The target was a BIG2 domain-containing protein: MMRLLFIDPHVRFVELTYGSFSFVTVITGKQVSMSISVIEERILELLSSNKNFVKLSVDNEQSITLNALYNDRTKADVSDEAKWTSSDEGIAVVKDGVITAISSGEVEIIAEYQGKTVTIYVTVTK

The starting binder was a nanobody, numbered sequentially along its chain: QVQLVESGGGLVQAGGSLRLSCAASGSLTGNNIMGWYRQAPGKQRELVAAINSGGETEYADSVKGRFTLSRDNAKNTVYLQMNSLKPEDTAVYYCNVQDGRRYWGQGTQVTVSS

Co-folded model of the target and the binder:
Amino acid sequence: MMRLLFIDPHVRFVELTYGSFSFVTVITGKQVSMSISVIEERILELLSSNKNFVKLSVDNEQSITLNALYNDRTKADVSDEAKWTSSDEGIAVVKDGVITAISSGEVEIIAEYQGKTVTIYVTVTK
Amino acid sequence: QVQLVESGGGLVQAGGSLRLSCAASGSLTGNNIMGWYRQAPGKQRELVAAINSGGETEYADSVKGRFTLSRDNAKNTVYLQMNSLKPEDTAVYYCNVQDGRRYWGQGTQVTVSS
């Protein structure tokens, strides 16, 4: 998404692309220069985790890395930014990608980030 | 958008076998999970088996050793071979695909008679 800024009615604005632009105009006989930066919003293309299936003993923890891949080919670890939920907190809990086993059973841990989700299947044993 | 076409359900006697298949149409990324859930009357939907793009699998304890999940990545199709079926396996089986979102099939009935 491109965002356009109009600052002064005496400035004629041209098509903007990525990056910073400088332009010069004259107001009351003085030369005035300004700089505008255009920032394109990155689009999340893929959300992935380093593990899909986790087996834990009660009281142990497993850290999950959640990676975002964007349309400009940049990648980011978004584990701290994602919303993490557990289908049954009596079996396992999760915070910022760290899964803690509570009691024996099977549970789904779901991470959501910018409209995409990843499910981690967790089996907890004694 | 992803659409799921399920097949292979039906009525079978205890001890018998069925093979379910689910073909996913539409664009999938190379990082997805396909699998099956089931729901018996009056019960919550539960995971039966799941398989990721790399072939790693997970099975519910109740089906381990009897059910085998496999996938054909070229066809985006997942297969559930169900052997040694028991009456408690009677349920509607739903195909599930997770690829940025969760997608569900319409469900196929599996009925195991004693």

All complexes were modelled, and every binding outcome is a prediction drawn from them rather than a measurement.

The first design, T29S/T57P/Y59F, was predicted to be strongly deleterious. In the starting binder, Thr29 rested against target Leu46, while Thr57 and Tyr59 only grazed the target. The variant could not be placed reliably, and these light contacts did not explain so large a loss.

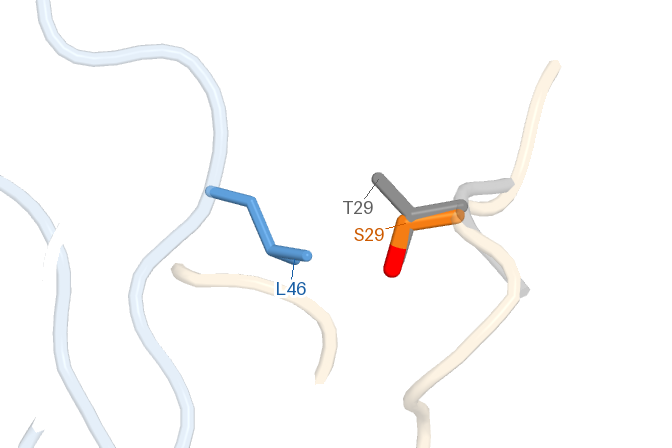
T29S overlaid on the earlier pose near target Leu46, with the old side chain gray, the new one orange and the target blue. Dashes in these pictures mark polar contacts in a single prediction; a bond that most other predictions lack is treated as absent in the text.

G100N, in CDR3, was predicted to be highly beneficial. Binder Gly100 had formed a backbone-to-backbone hydrogen bond with target Thr117. Asparagine kept it, hydrogen-bonded to the backbone of target Glu45 and Leu47, and packed against Leu46 and Lys116. Its short amide probably suited backbone groups that glycine could not reach. This became the best design so far.

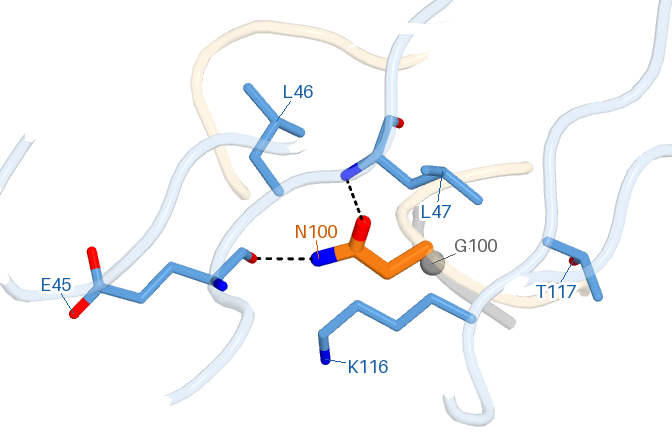
G100N among target Glu45, Leu46, Leu47, Lys116 and Thr117.

Adding T57N/E58W/R102G was predicted to be very harmful, and no dependable pose emerged. The substitutions removed the salt bridges from binder Glu58 to target Lys55 and from binder Arg102 to target Glu108, but no single change could be blamed.

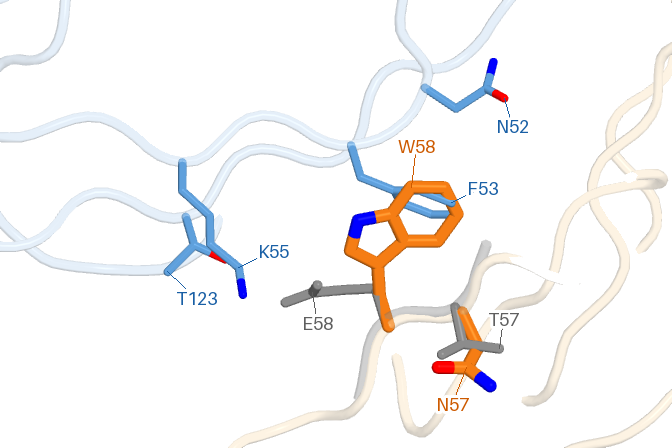
E58W and T57N overlaid on the earlier pose, near target Phe53, Lys55 and Thr123.

N31I/N52E/E56R was predicted to be severely deleterious. Binder Asn31 had touched target Leu46, binder Asn52 and Glu56 had leaned on target Phe53, and binder Asn52 had hydrogen-bonded to the target's own Asn52. The altered charges may have disturbed this patch, though the modelled complex was too uncertain to tell.

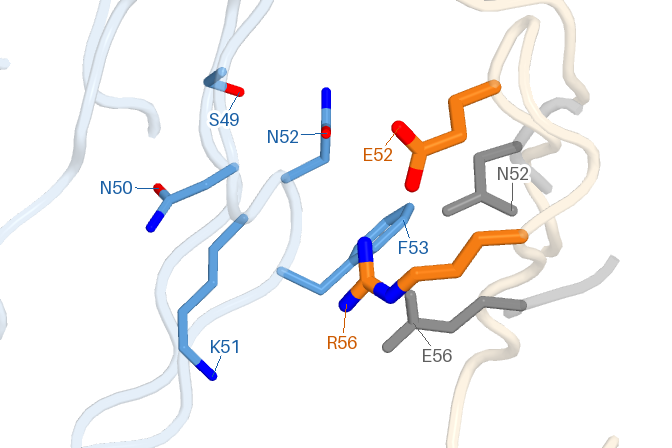
N52E and E56R beside target Lys51, Asn52 and Phe53.

N31G/E58F/R102S was predicted to be helpful. Binder Phe58 gave up the salt bridge to target Lys55 but spread across target Phe53, Glu106, Tyr121 and Val122. Binder Gly31 and Ser102 made no lasting contact, so the bridge to target Glu108 also went. Elsewhere, binder Tyr37 lost its hydrogen bond to target Tyr121, and binder Asn100 shifted its contacts from target Glu45 and Leu46 toward Leu47 and Thr117. Aromatic packing plausibly outweighed the losses, and all three substitutions were carried forward.

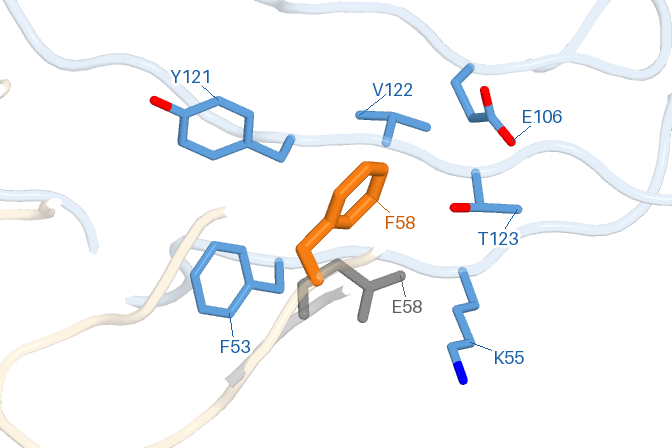
E58F with target Phe53, Lys55, Glu106, Tyr121 and Val122.

On that background, T29S/A50V/Q98K was predicted to be beneficial. Binder Gln98 had hydrogen-bonded to target Thr119, whereas lysine lay along Thr119 and Tyr121 and bonded to the latter. Binder Val50 brought more hydrophobic bulk to the contacts alanine had made with target Phe53 and Tyr121, while binder Ser29 nearly let go of target Leu46. Binder Tyr37 regained its bond to target Tyr121, and binder Phe58 lost touch with target Glu106. A closer fit around Tyr121 may explain the joint gain. This became the best design so far.

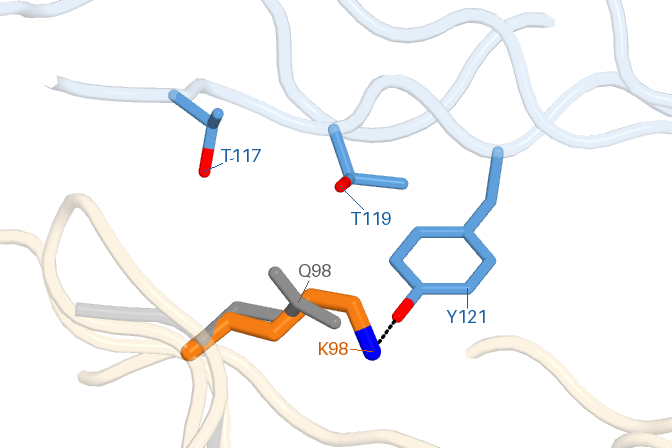
Q98K beside target Thr117, Thr119 and Tyr121.

T57Y/F58N/N100Q was predicted to be strongly harmful. Binder Phe58 had covered target Phe53, Tyr121, Val122 and Thr123, but asparagine reached only Phe53. The longer binder Gln100 still bonded to target Leu47 but lost part of the hydrogen bonding to Thr117, and binder Tyr57 stayed marginal. Binder Asn52 and Asp61 also lost hydrogen bonds, so the damage was possibly spread over several sites.

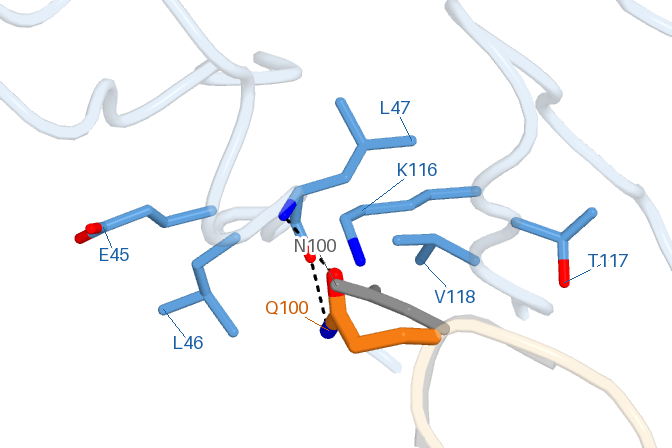
N100Q among target Leu46, Leu47, Lys116 and Thr117.

The combination E56K/F58M/N100K was predicted to be very deleterious. Binder Lys56 still met target Phe53, and binder Met58 preserved broad packing. Binder Lys100, however, merely brushed target Leu46, and the loss of asparagine's hydrogen bonds seemed the likeliest cause. A new salt bridge from binder Lys64 to target Glu106 did not compensate.

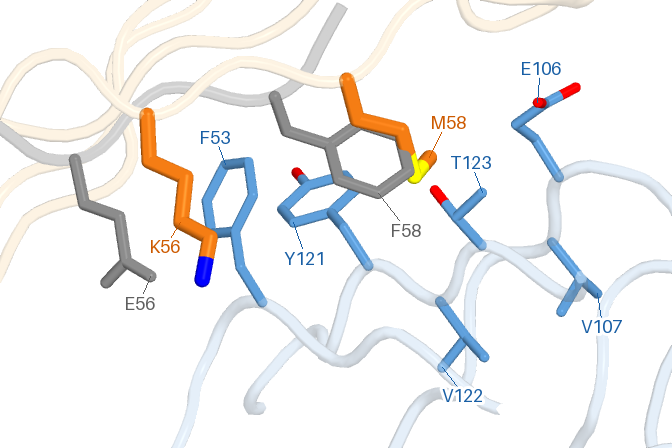
F58M and E56K with target Phe53, Glu106, Tyr121 and Val122.

V50L/F58I/R101L was predicted to be markedly harmful. Binder Leu50 and Ile58 both touched target Phe53 and Tyr121, but Ile58 fell short of Val122 and Thr123, and binder Leu101 had no stable partner. Binder Tyr37 also lost its hold on target Glu108 and Tyr121. This suggested that shape mattered as well as hydrophobicity.

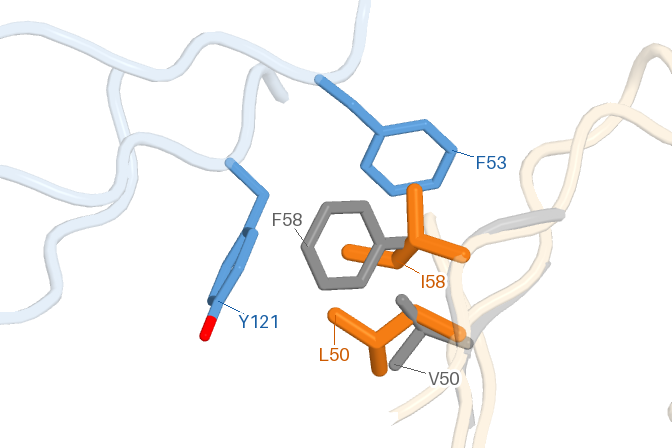
F58I and V50L near target Phe53 and Tyr121, with the old binder overlaid on the new pose.

Y59M was predicted to be neutral and was not kept. Either side chain at binder position 59 only skimmed target Glu106, so the ring probably contributed little.

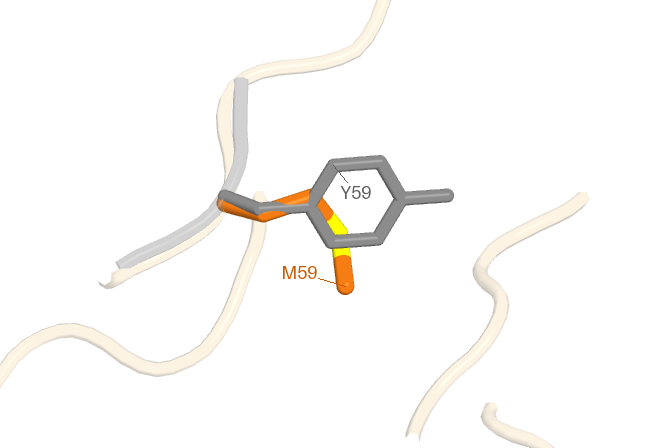
Y59M, with no target residue near enough to draw.

G31N/E56D/K98W was predicted to be highly deleterious and gave no trustworthy pose. Tryptophan may have been too bulky for the place binder Lys98 had occupied along target Thr119 and Tyr121. Shortening binder Glu56, which had touched target Phe53, or restoring binder Asn31 could also have contributed.

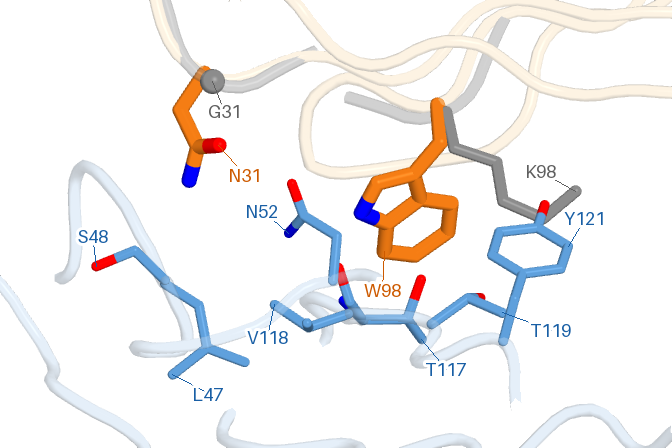
K98W and G31N overlaid on the earlier pose, near target Leu47, Thr119 and Tyr121.

On its own, F58V was predicted to be very harmful. Valine touched target Phe53 but not Tyr121, Val122 or Thr123, and the backbone of binder Asp61 lost its hydrogen bond to target Glu106. This design isolated position 58, where a small branched side chain apparently could not span the patch.

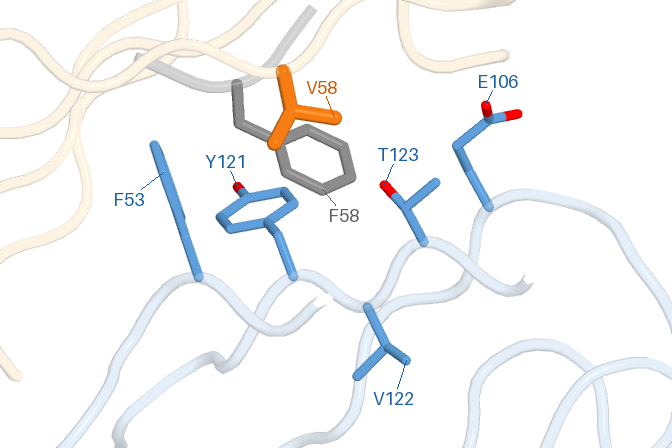
F58V with target Phe53, Tyr121, Val122 and Thr123.

V50I/Y59N/N100I was predicted to be severely deleterious, and the binder found no reliable placement. Isoleucine lacks the amide with which binder Asn100 had bonded to the backbone of target Leu47 and Thr117. That was a plausible cause, although the other substitutions could not be excluded.

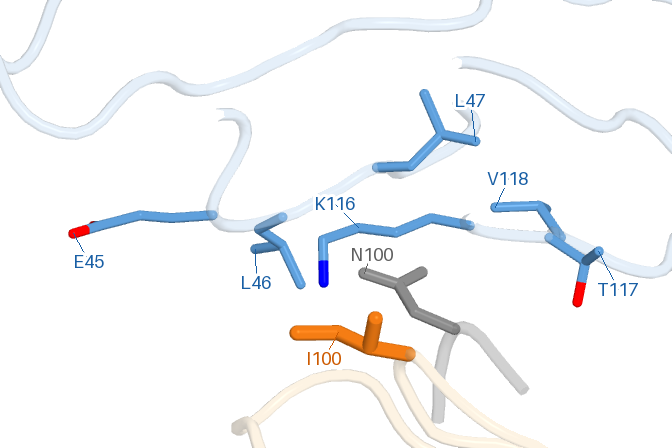
N100I overlaid on the earlier pose, near target Leu47, Lys116 and Thr117.

F58Y was predicted to be harmless, with no clear gain. Tyrosine retained the packing on target Phe53, Tyr121 and Val122 and added hydrogen bonds to Thr123 and the Val122 backbone. The ring seemed to do most of the work, perhaps because the new bonds merely replaced bonds to water. Phenylalanine stayed.

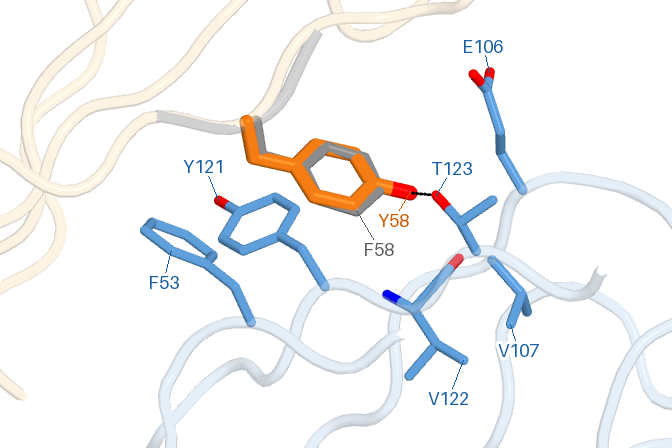
F58Y beside target Phe53, Tyr121, Val122 and Thr123.

Together, T57P/F58K/N100L were predicted to be strongly harmful, leaving no credible pose. The binder lost both the Phe58 ring that had lain on target Phe53 and Tyr121 and the Asn100 amide that had gripped the target's backbone. Proline may also have strained CDR2.

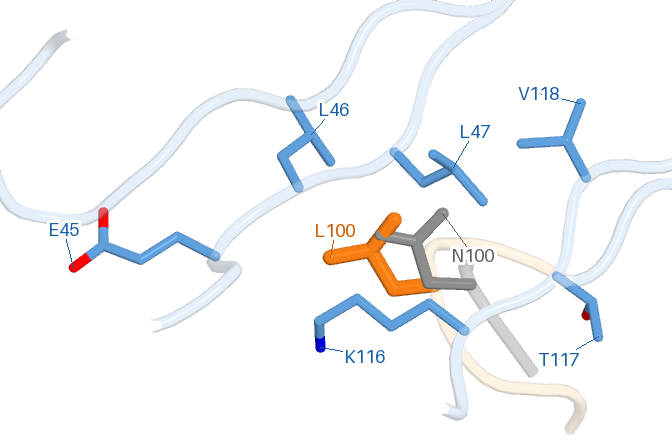
N100L overlaid on the earlier pose, near target Leu47, Lys116 and Thr117.

Y59H was predicted to be neutral. Histidine, like tyrosine, scarcely reached target Glu106, and the binder kept Tyr59.

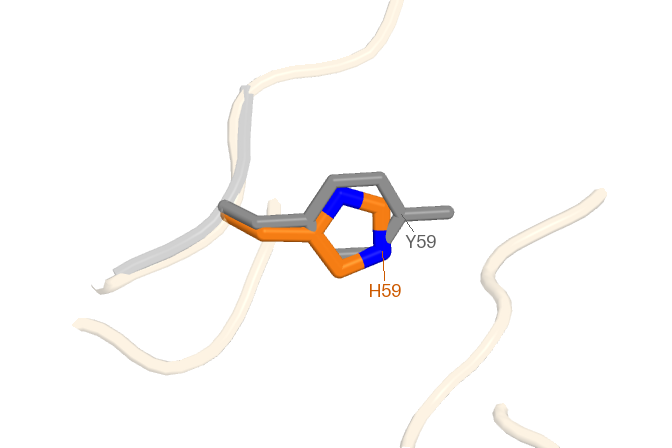
Y59H, with no target residue within drawing range.

R101T was predicted to be harmless but no improvement, and was not adopted. Both side chains made only glancing contact with target Thr117, so the charge at binder position 101 appeared dispensable.

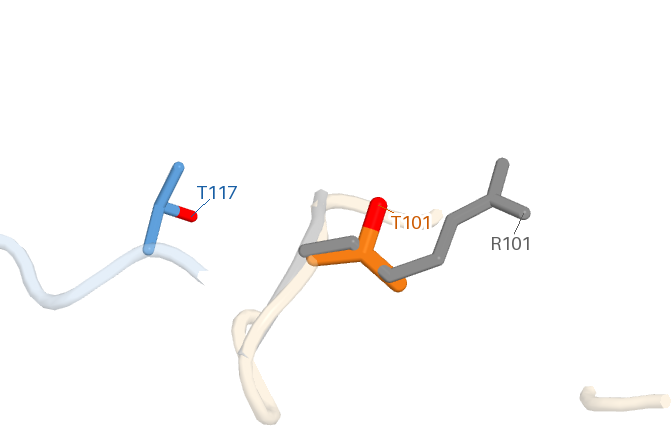
R101T beside target Thr117.

The best design overall carried T29S/N31G/A50V/E58F/Q98K/G100N/R102S, had a confidently modelled interface and was predicted to bind far better than the start: QVQLVESGGGLVQAGGSLRLSCAASGSLSGGNIMGWYRQAPGKQRELVAVINSGGETFYADSVKGRFTLSRDNAKNTVYLQMNSLKPEDTAVYYCNVKDNRSYWGQGTQVTVSS

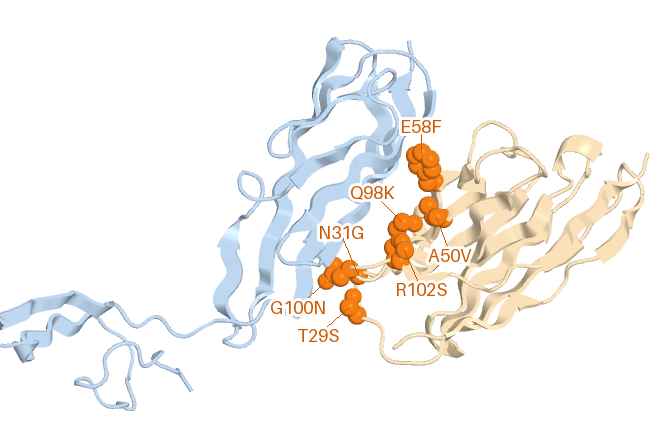
The final complex, with the target pale blue, the binder pale orange and the substituted side chains as orange spheres.

Against this target, the predictions favored two main anchors. One was an aromatic ring, phenylalanine or tyrosine, at binder position 58, lying across target Phe53, Tyr121 and Val122. The other was asparagine at binder position 100, hydrogen-bonding to the backbone of target Leu47 and Thr117. In support, binder Ile33, Tyr37, Leu47, Val50 and Lys98 surrounded target Tyr121 with packing and hydrogen bonds, Tyr37 also bonded to target Glu108, and binder Asn52 and Glu56 flanked target Phe53. Valine at 50 and lysine at 98 were favored only as part of a group.

The predictions argued against valine at binder position 58. Designs with other nonaromatic replacements for Phe58, any replacement for Asn100, larger residues than valine at 50, or tryptophan at 58 or 98 also fared badly, though always alongside other substitutions. Binder positions 59 and 101 tolerated the single changes tried, and the favored interface rested on aromatic packing and hydrogen bonds rather than salt bridges.